# Fitting a minibinder to a Tdi1 domain protein

A phenylalanine projects from a helix of the target, a T6SS immunity protein Tdi1 C-terminal domain-containing protein from Gammaproteobacteria. A three-helix minibinder of 64 residues lies over this ring and extends onto nearby strands and loops. All structures and outcomes here are computed predictions, untested by experiment.

Target sequence: MKILYSGGLQVRSHDAQERLLNVNTFLEGEFALHNLYREVKASDFPIAQDCFGDQFLIRDNLVVKLNAETGEIDEFGCTWEQFLAWVEEDPIERLNIPSDLELKVGQLLFVYPPFCTVESNNASIKAIDGIELISFHADFARQINGER

Starting binder: MTEEERQHLLRYYLRMFSAFDNAELDELTRVYGGLYDAAGGLSDSFAEFLLVALEAIAQVLASR

Predicted structure:
């Protein structure tokens, strides 16, 4: 596992002790992303997340981003290596990293009001358990989309 | 949602919101209440989600 930009990009591995950073947590079982989001395919590889819990998946060797609050998929059209190089050019802007936040291993940022519900000028943030946040976002996305 | 589903979500949200302090929970109440009150066009399921979250926050605050 690899934590970049103070937690702004968190890259998973198959052997990480922390569940949030272990690929298998999100491939199968209770927190498998393809079970939490209709937009995620079982063949998608959950390679990383940002500090807000949006997910980066490898789909057909290309990077896609799952918007955690809405379930929407953004297709980047690039390889993982190209994505990393792109982020490195301006990580704060490209990952929307807050300037003064510290994340402990296993945490992600809960945002209120949710990004998708307001112009987000005065949103509050709180670092919470990342698995809890991912589960909360999946519930939120299903409810905002009217559960289909 | 079924009552069983509601109780499951409620238990989960009680655990999650217990990590928030009273000022954070007061702000969350205002935020989620505002979303509920602005409810022109909210789906029934989103409105129900907001009510479960608000109930969880209220229970955490009441327990303190």
């Amino acid at each position: 596992m690899k934590i970049l930009y103070s937690g702004g990009l968190q890259v998973r591995s198959h052997d990480a002790q922390e569940r949030l950073l272990n690929v298998n947590t999100f491939l199968e079982g209770e927190f498998a992303l393809h079970n939490l989001y209709r937009e995620v395919k079982a063949s998608d590889f959950p390679i990383a997340q940002d500090c807000f819990g949006d997910q980066f998946l490898i789909r057909d060797n290309l990077v896609v981003k799952l918007n955690a609050e809405t379930g929407e998929i953004d297709e980047f059209g690039c390889t993982w290596e190209q994505f990393l190089a792109w982020v490195e050019e301006d990580p704060i802007e490209r990952l929307n990293i807050p300037s003064d936040l510290e994340l402990k291993v296993g945490q992600l940022l809960f945002v209120y009001p949710p990004f998708c519900t307001v112009e987000s000028n005065n949103a509050s943030i709180k670092a919470i358990d990342g698995i809890e946040l991912i589960s909360f976002h999946a519930d939120f996305a299903r409810q905002i989309n009217g559960e289909r | 949602m079924t009552e069983e589903e509601r109780q499951h979500l409620l238990r989960y949200y009680l655990r999650m919101f217990s990590a928030f302090d009273n000022a954070e929970l007061d702000e969350l109440t205002r935020v989620y209440g505002g979303l509920y009150d602005a409810a022109g066009g909210l789906s029934d399921s989103f409105a129900e989600f907001l009510l479960v979250a608000l109930e969880a926050i209220a229970q955490v605050l009441a327990s303190r």

The phenylalanine is target F136. Each variant carries one substitution in the binder and is compared with the current lead, initially the starting binder.

## The rim and the strand surface

Variant L9H replaces a helix 1 leucine that only grazes target D139. Predicted binding improves relative to the current lead, and H9 is carried forward. The histidine lightly touches target D139 and Q143. A polar ring may suit these polar neighbours better than leucine does, though such faint contacts do not establish the cause.

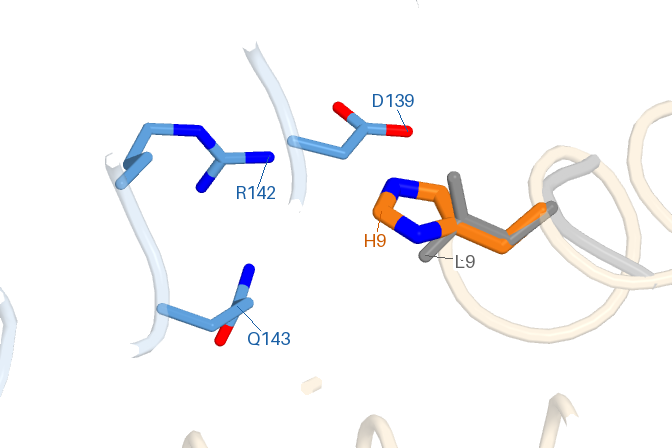
L9H beside target D139, R142 and Q143, with the old side chain gray, the new one orange and target residues blue. The close-ups each come from a single predicted structure, whose polar contacts are dashed; the discussion ignores those that don't recur across predictions.

Variant E24F changes a helix 2 glutamate that rests against target K126 and forms a salt bridge with it. Under E24F, the modelled interface becomes neither stronger nor weaker, so E24 stays. The new ring meets target F110, Y112 and K126, and the binder shifts. Binder H9 and Y12 gain packing against target D139, while Y12 leaves target F136 and binder A19 loses its backbone hydrogen bond to K126. The gains and losses may cancel.

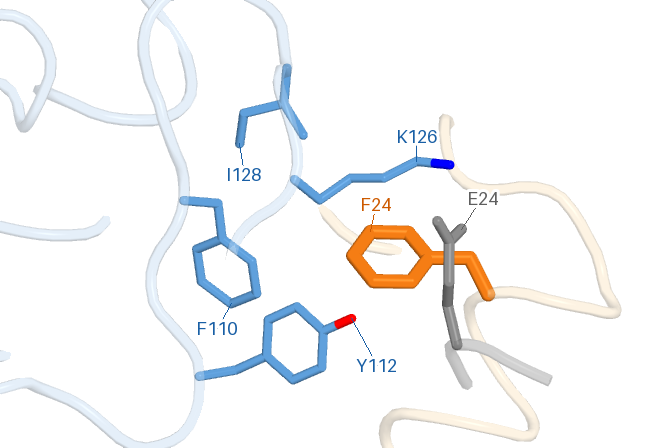
E24F with target F110, Y112, K126 and I128.

Variant L28Y alters a helix 2 leucine seated on target F110 and Y112. By prediction, it is probably a far worse binder, and it is set aside. No reliable bound arrangement emerges, so new contacts cannot be read. The space beside these aromatic rings may require both the shape and the nonpolar character of leucine.

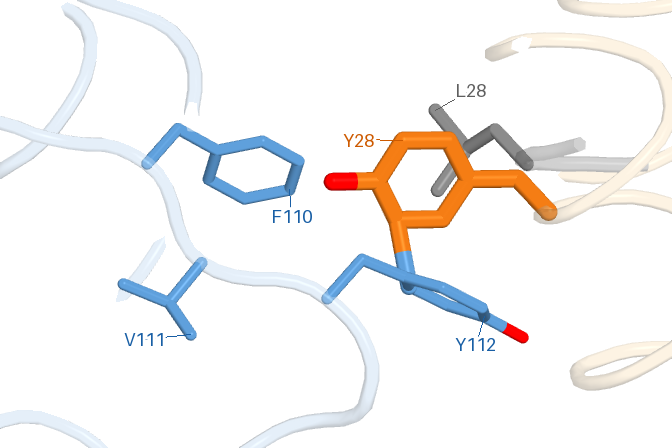
L28Y with target F110, V111 and Y112.

Variant F20Y adds a hydroxyl to a loop phenylalanine nestled among target F110, K126 and I128. This substitution is predicted to weaken binding greatly, and F20 is retained. The binder's placement becomes uncertain. One possibility is that the hydroxyl is crowded, or buried without a hydrogen-bond partner.

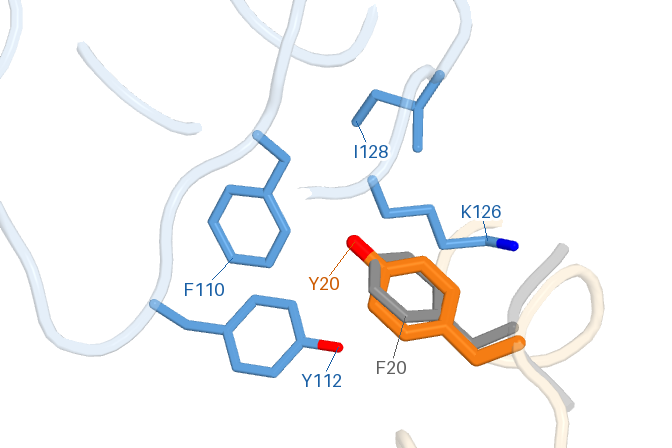
F20Y with target F110, Y112, K126 and I128.

## Along the target helix

Variant F17R puts arginine in place of a helix 1 phenylalanine that just brushes target F136. Computed binding is much weakened relative to the current lead, which keeps F17. No dependable complex is obtained. So light a contact hardly explains the loss, and the ring may instead support the binder's own fold.

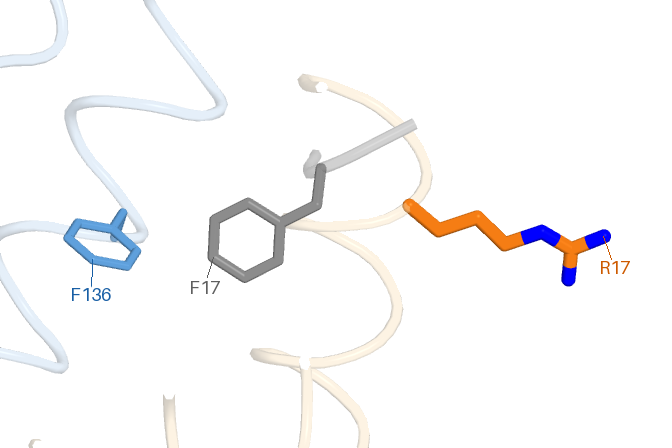
F17R with target F136.

Variant S43P changes a serine in the loop before helix 3, which in the current lead makes only glancing contact with target Q143. Under S43P, the interface is predicted to become stronger, and P43 joins the lead. Proline lies against target I144 and G146, and binder E48 gains a salt bridge to target R148. The ring probably supplies nonpolar surface and may also stiffen the loop.

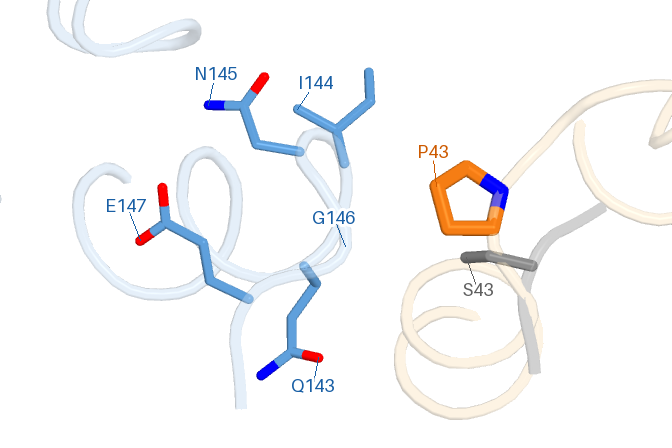
S43P with target Q143, I144, N145, G146 and E147.

Variant M16K replaces a helix 1 methionine that contacts target F110, I128, E132 and F136. It is expected to be a far worse binder and is dropped. The prediction settles on no trustworthy placement. Although lysine could pair with E132, the cost of burying its charge among the nonpolar residues likely dominates.

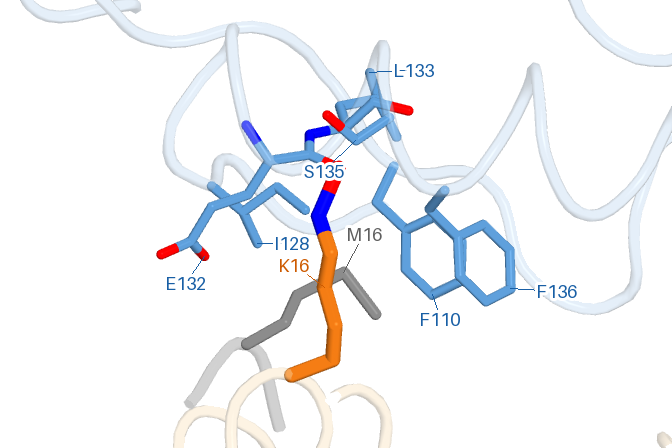
M16K with target residues including F110, I128, E132 and F136.

Variant F49Y adds a hydroxyl to the helix 3 phenylalanine lying across target F136, F140 and Q143. This substitution sharply weakens modelled binding, so F49 remains. Tyrosine still meets F140 and Q143 but loses F136. The added polar group may prevent the ring from seating on this largely nonpolar patch.

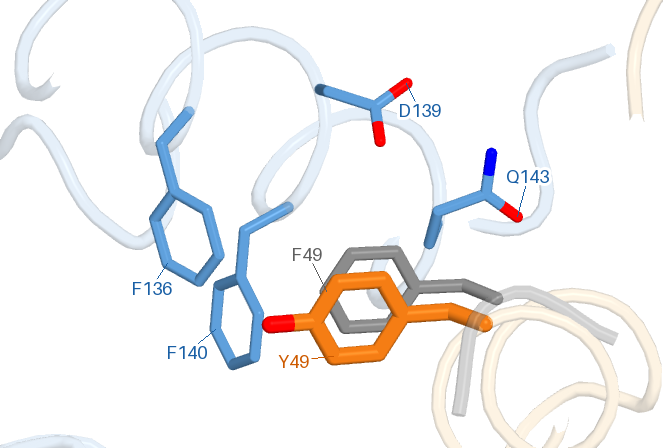
F49Y with target F136, D139, F140 and Q143.

Variant A53V enlarges a helix 3 alanine that has no consistent contact with the target. Predicted binding improves over the current lead, and V53 is adopted. Valine reaches target F136, as binder Y32 now does, and binder L35 gains target P114. Hydrogen bonds from binder Y12 to the target E132 backbone and from binder E27 to target S124 disappear, while binder S45 trades its bond to the backbone of target Q143 for another to the same residue. Fuller packing around F136 plausibly outweighs these losses.

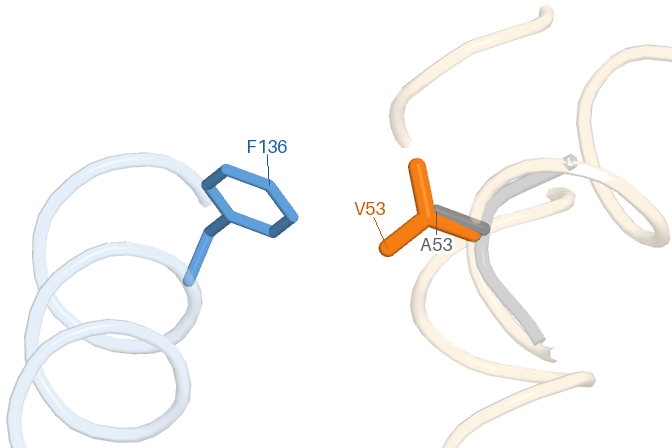
A53V with target F136.

Variant F49A leaves a methyl group where the binder's ring now contacts target F136, D139, F140 and Q143. Under F49A, the computed interface becomes far weaker, and the lead is unchanged. Alanine keeps only F140 and Q143. Binder H9 and Y13 gain contacts, but binder Y12 and M16 lose packing against target E132, and the bond from binder A19 to target K126 breaks. The ring therefore seems to help seat helix 1 as well as cover F136.

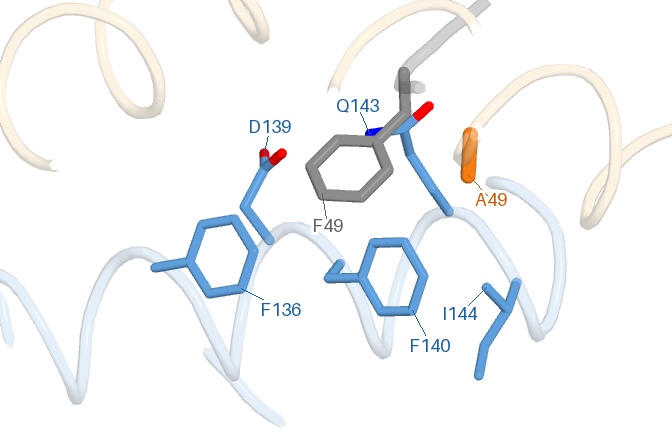
F49A with target F136, D139, F140, Q143 and I144.

Variant F49E exchanges the same ring, with its contacts from target F136 to Q143, for glutamate. The prediction makes it a much poorer binder, and it is not kept. Glutamate packs against target Q143 alone and brings its negative charge near that of target D139. Repulsion probably compounds the loss of aromatic packing.

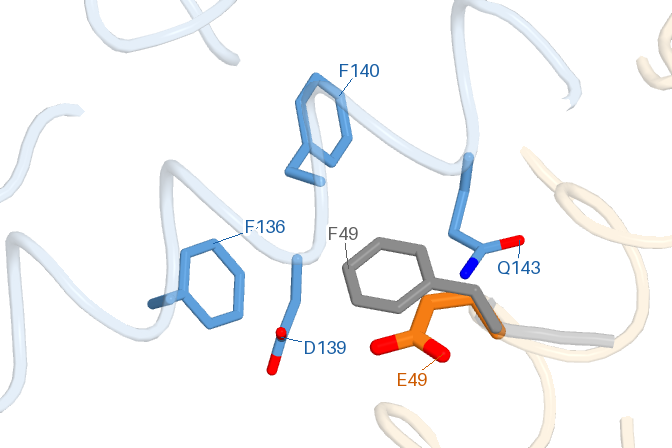
F49E with target F136, D139, F140 and Q143.

## The strands and their adjoining loop

Variant E24Q removes the charge from the binder glutamate paired with target K126. This substitution is predicted to leave binding about as it is, and the lead keeps E24. Glutamine still lies against K126 and now forms a hydrogen bond with it. Together with E24F, this suggests that other contacts can stand in for the salt bridge.

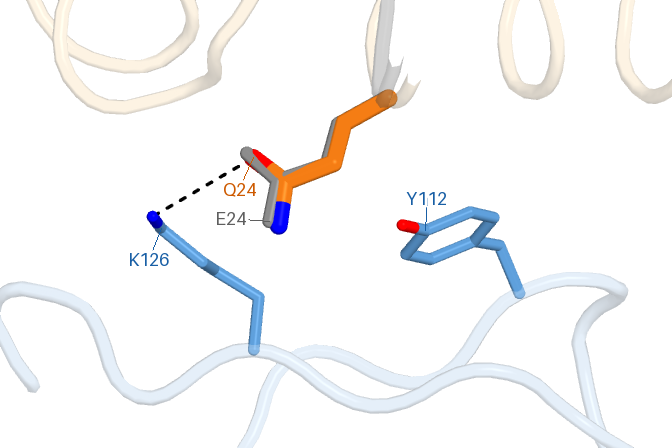
E24Q with target Y112 and K126.

Variant L35N replaces a helix 2 leucine resting on target P114 and T117. Modelled binding is weakened relative to the current lead, so L35 stays. Asparagine only skims both residues, although binder S45 regains its hydrogen bond to the target Q143 backbone. A small polar amide is probably a poor match for the surface that leucine covers.

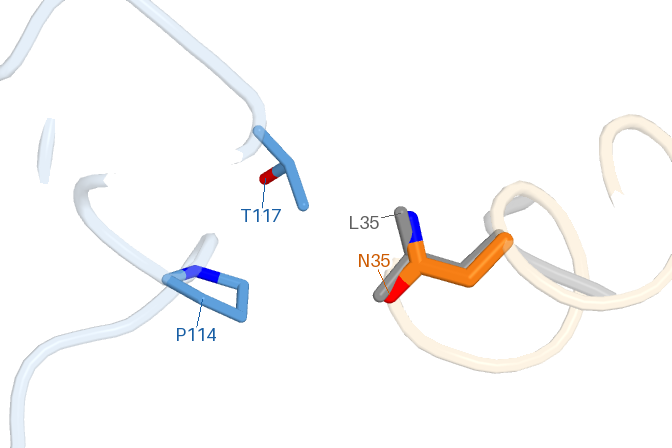
L35N with target P114 and T117.

Variant L28Q places glutamine where the binder's leucine meets target F110 and Y112. Under L28Q, the interface is expected to become far weaker, and the variant is discarded. Glutamine retains Y112 but loses F110, and binder P43 loses its packing against target I144. With L28Y, this points to a need for a moderately sized nonpolar side chain.

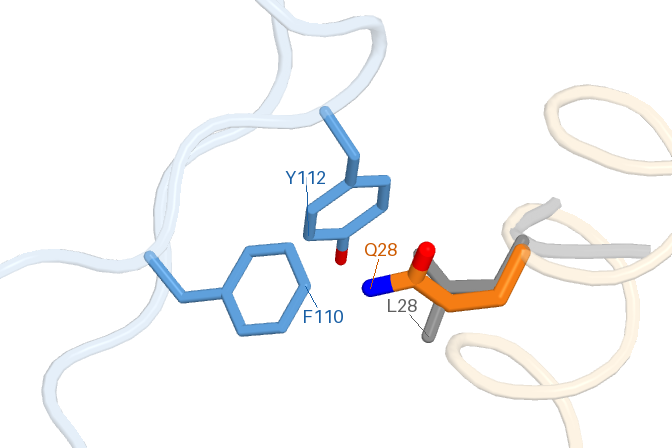
L28Q with target F110 and Y112.

Variant A19I enlarges a helix 1 alanine whose backbone forms a hydrogen bond with target K126. As modelled, it is probably a neutral change, and A19 is kept. Isoleucine preserves the bond and adds packing against target K126 and I128. The contacts do not explain why this brings no clear gain.

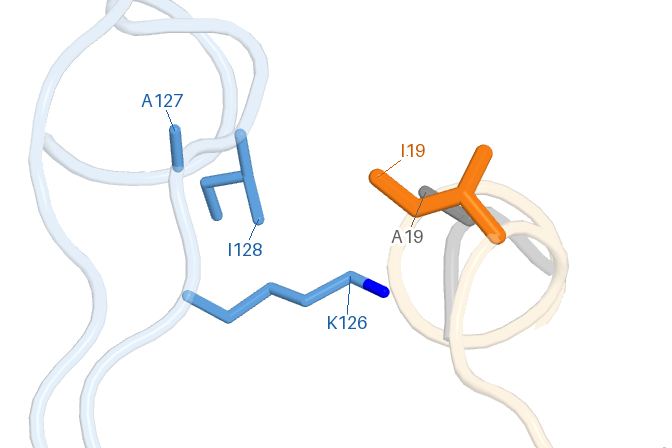
A19I with target K126, A127 and I128.

## Helix 3 and the paired phenylalanines

Variant F49V sets a branched nonpolar side chain in place of the ring that touches target F136, D139, F140 and Q143. This substitution greatly weakens predicted binding and is not carried forward. Valine reaches only F140 and Q143. Helix 1 gains contacts with target D139 and R148 but loosens at target E132 and K126, as it does with alanine. Nonpolar character apparently cannot make up for the lost reach.

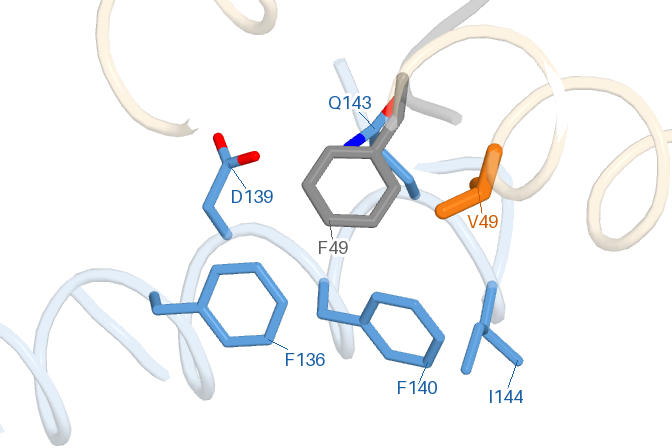
F49V with target F136, D139, F140, Q143 and I144.

Variant F49N offers a neutral amide to the same patch, where binder F49 meets both the target's phenylalanines and its polar D139 and Q143. Computed binding falls far below that of the current lead, which retains F49. Asparagine contacts only Q143, and binder P43 comes away from target I144. Lost packing on target F136 and F140 is the likely cause, even without a repelling charge.

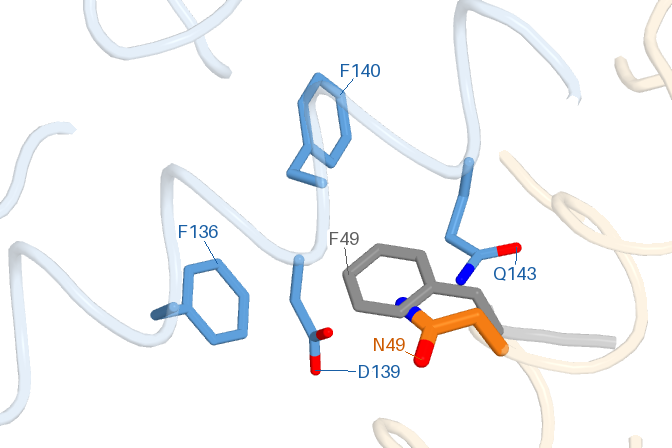
F49N with target F136, D139, F140 and Q143.

## The whole interface

The best design combines L9H, S43P and A53V. It is predicted to bind far better than the starting binder, and its interface is modelled with confidence.

Final binder: MTEEERQHHLRYYLRMFSAFDNAELDELTRVYGGLYDAAGGLPDSFAEFLLVVLEAIAQVLASR

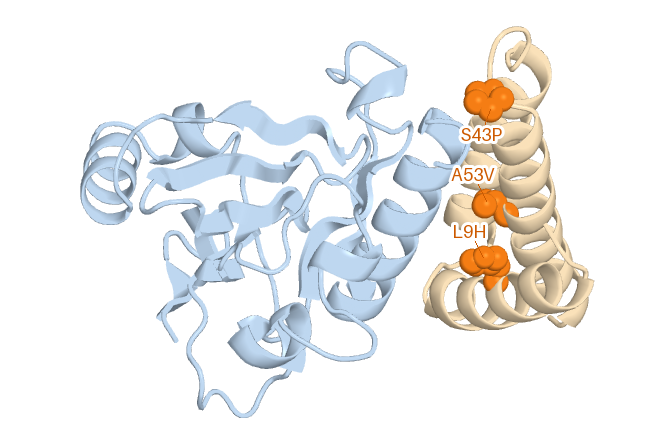
The final complex, with the target pale blue, the binder pale orange and the side chains that differ from the start as orange spheres.

## What this target wants from a binder

The predictions favor closely fitted nonpolar side chains at the centre of the interface. Binder M16, F20 and L28 together cover target F110, Y112 and I128, while binder F49 spans target F136 and F140. Every replacement tried at position 49 loses F136 and fares far worse. Valine is preferred to alanine at binder position 53, proline to serine at 43, and leucine to asparagine at 35. Binder F17 is best retained, possibly for the fold.

At the rim, the predictions favor histidine over leucine at binder position 9, near target D139, and tolerate the substitutions tried at 19 and 24. They argue against positive charge at binder positions 16 and 17, tyrosine at 20, 28 and 49, amides at 28, 35 and 49, and small or acidic side chains at 49.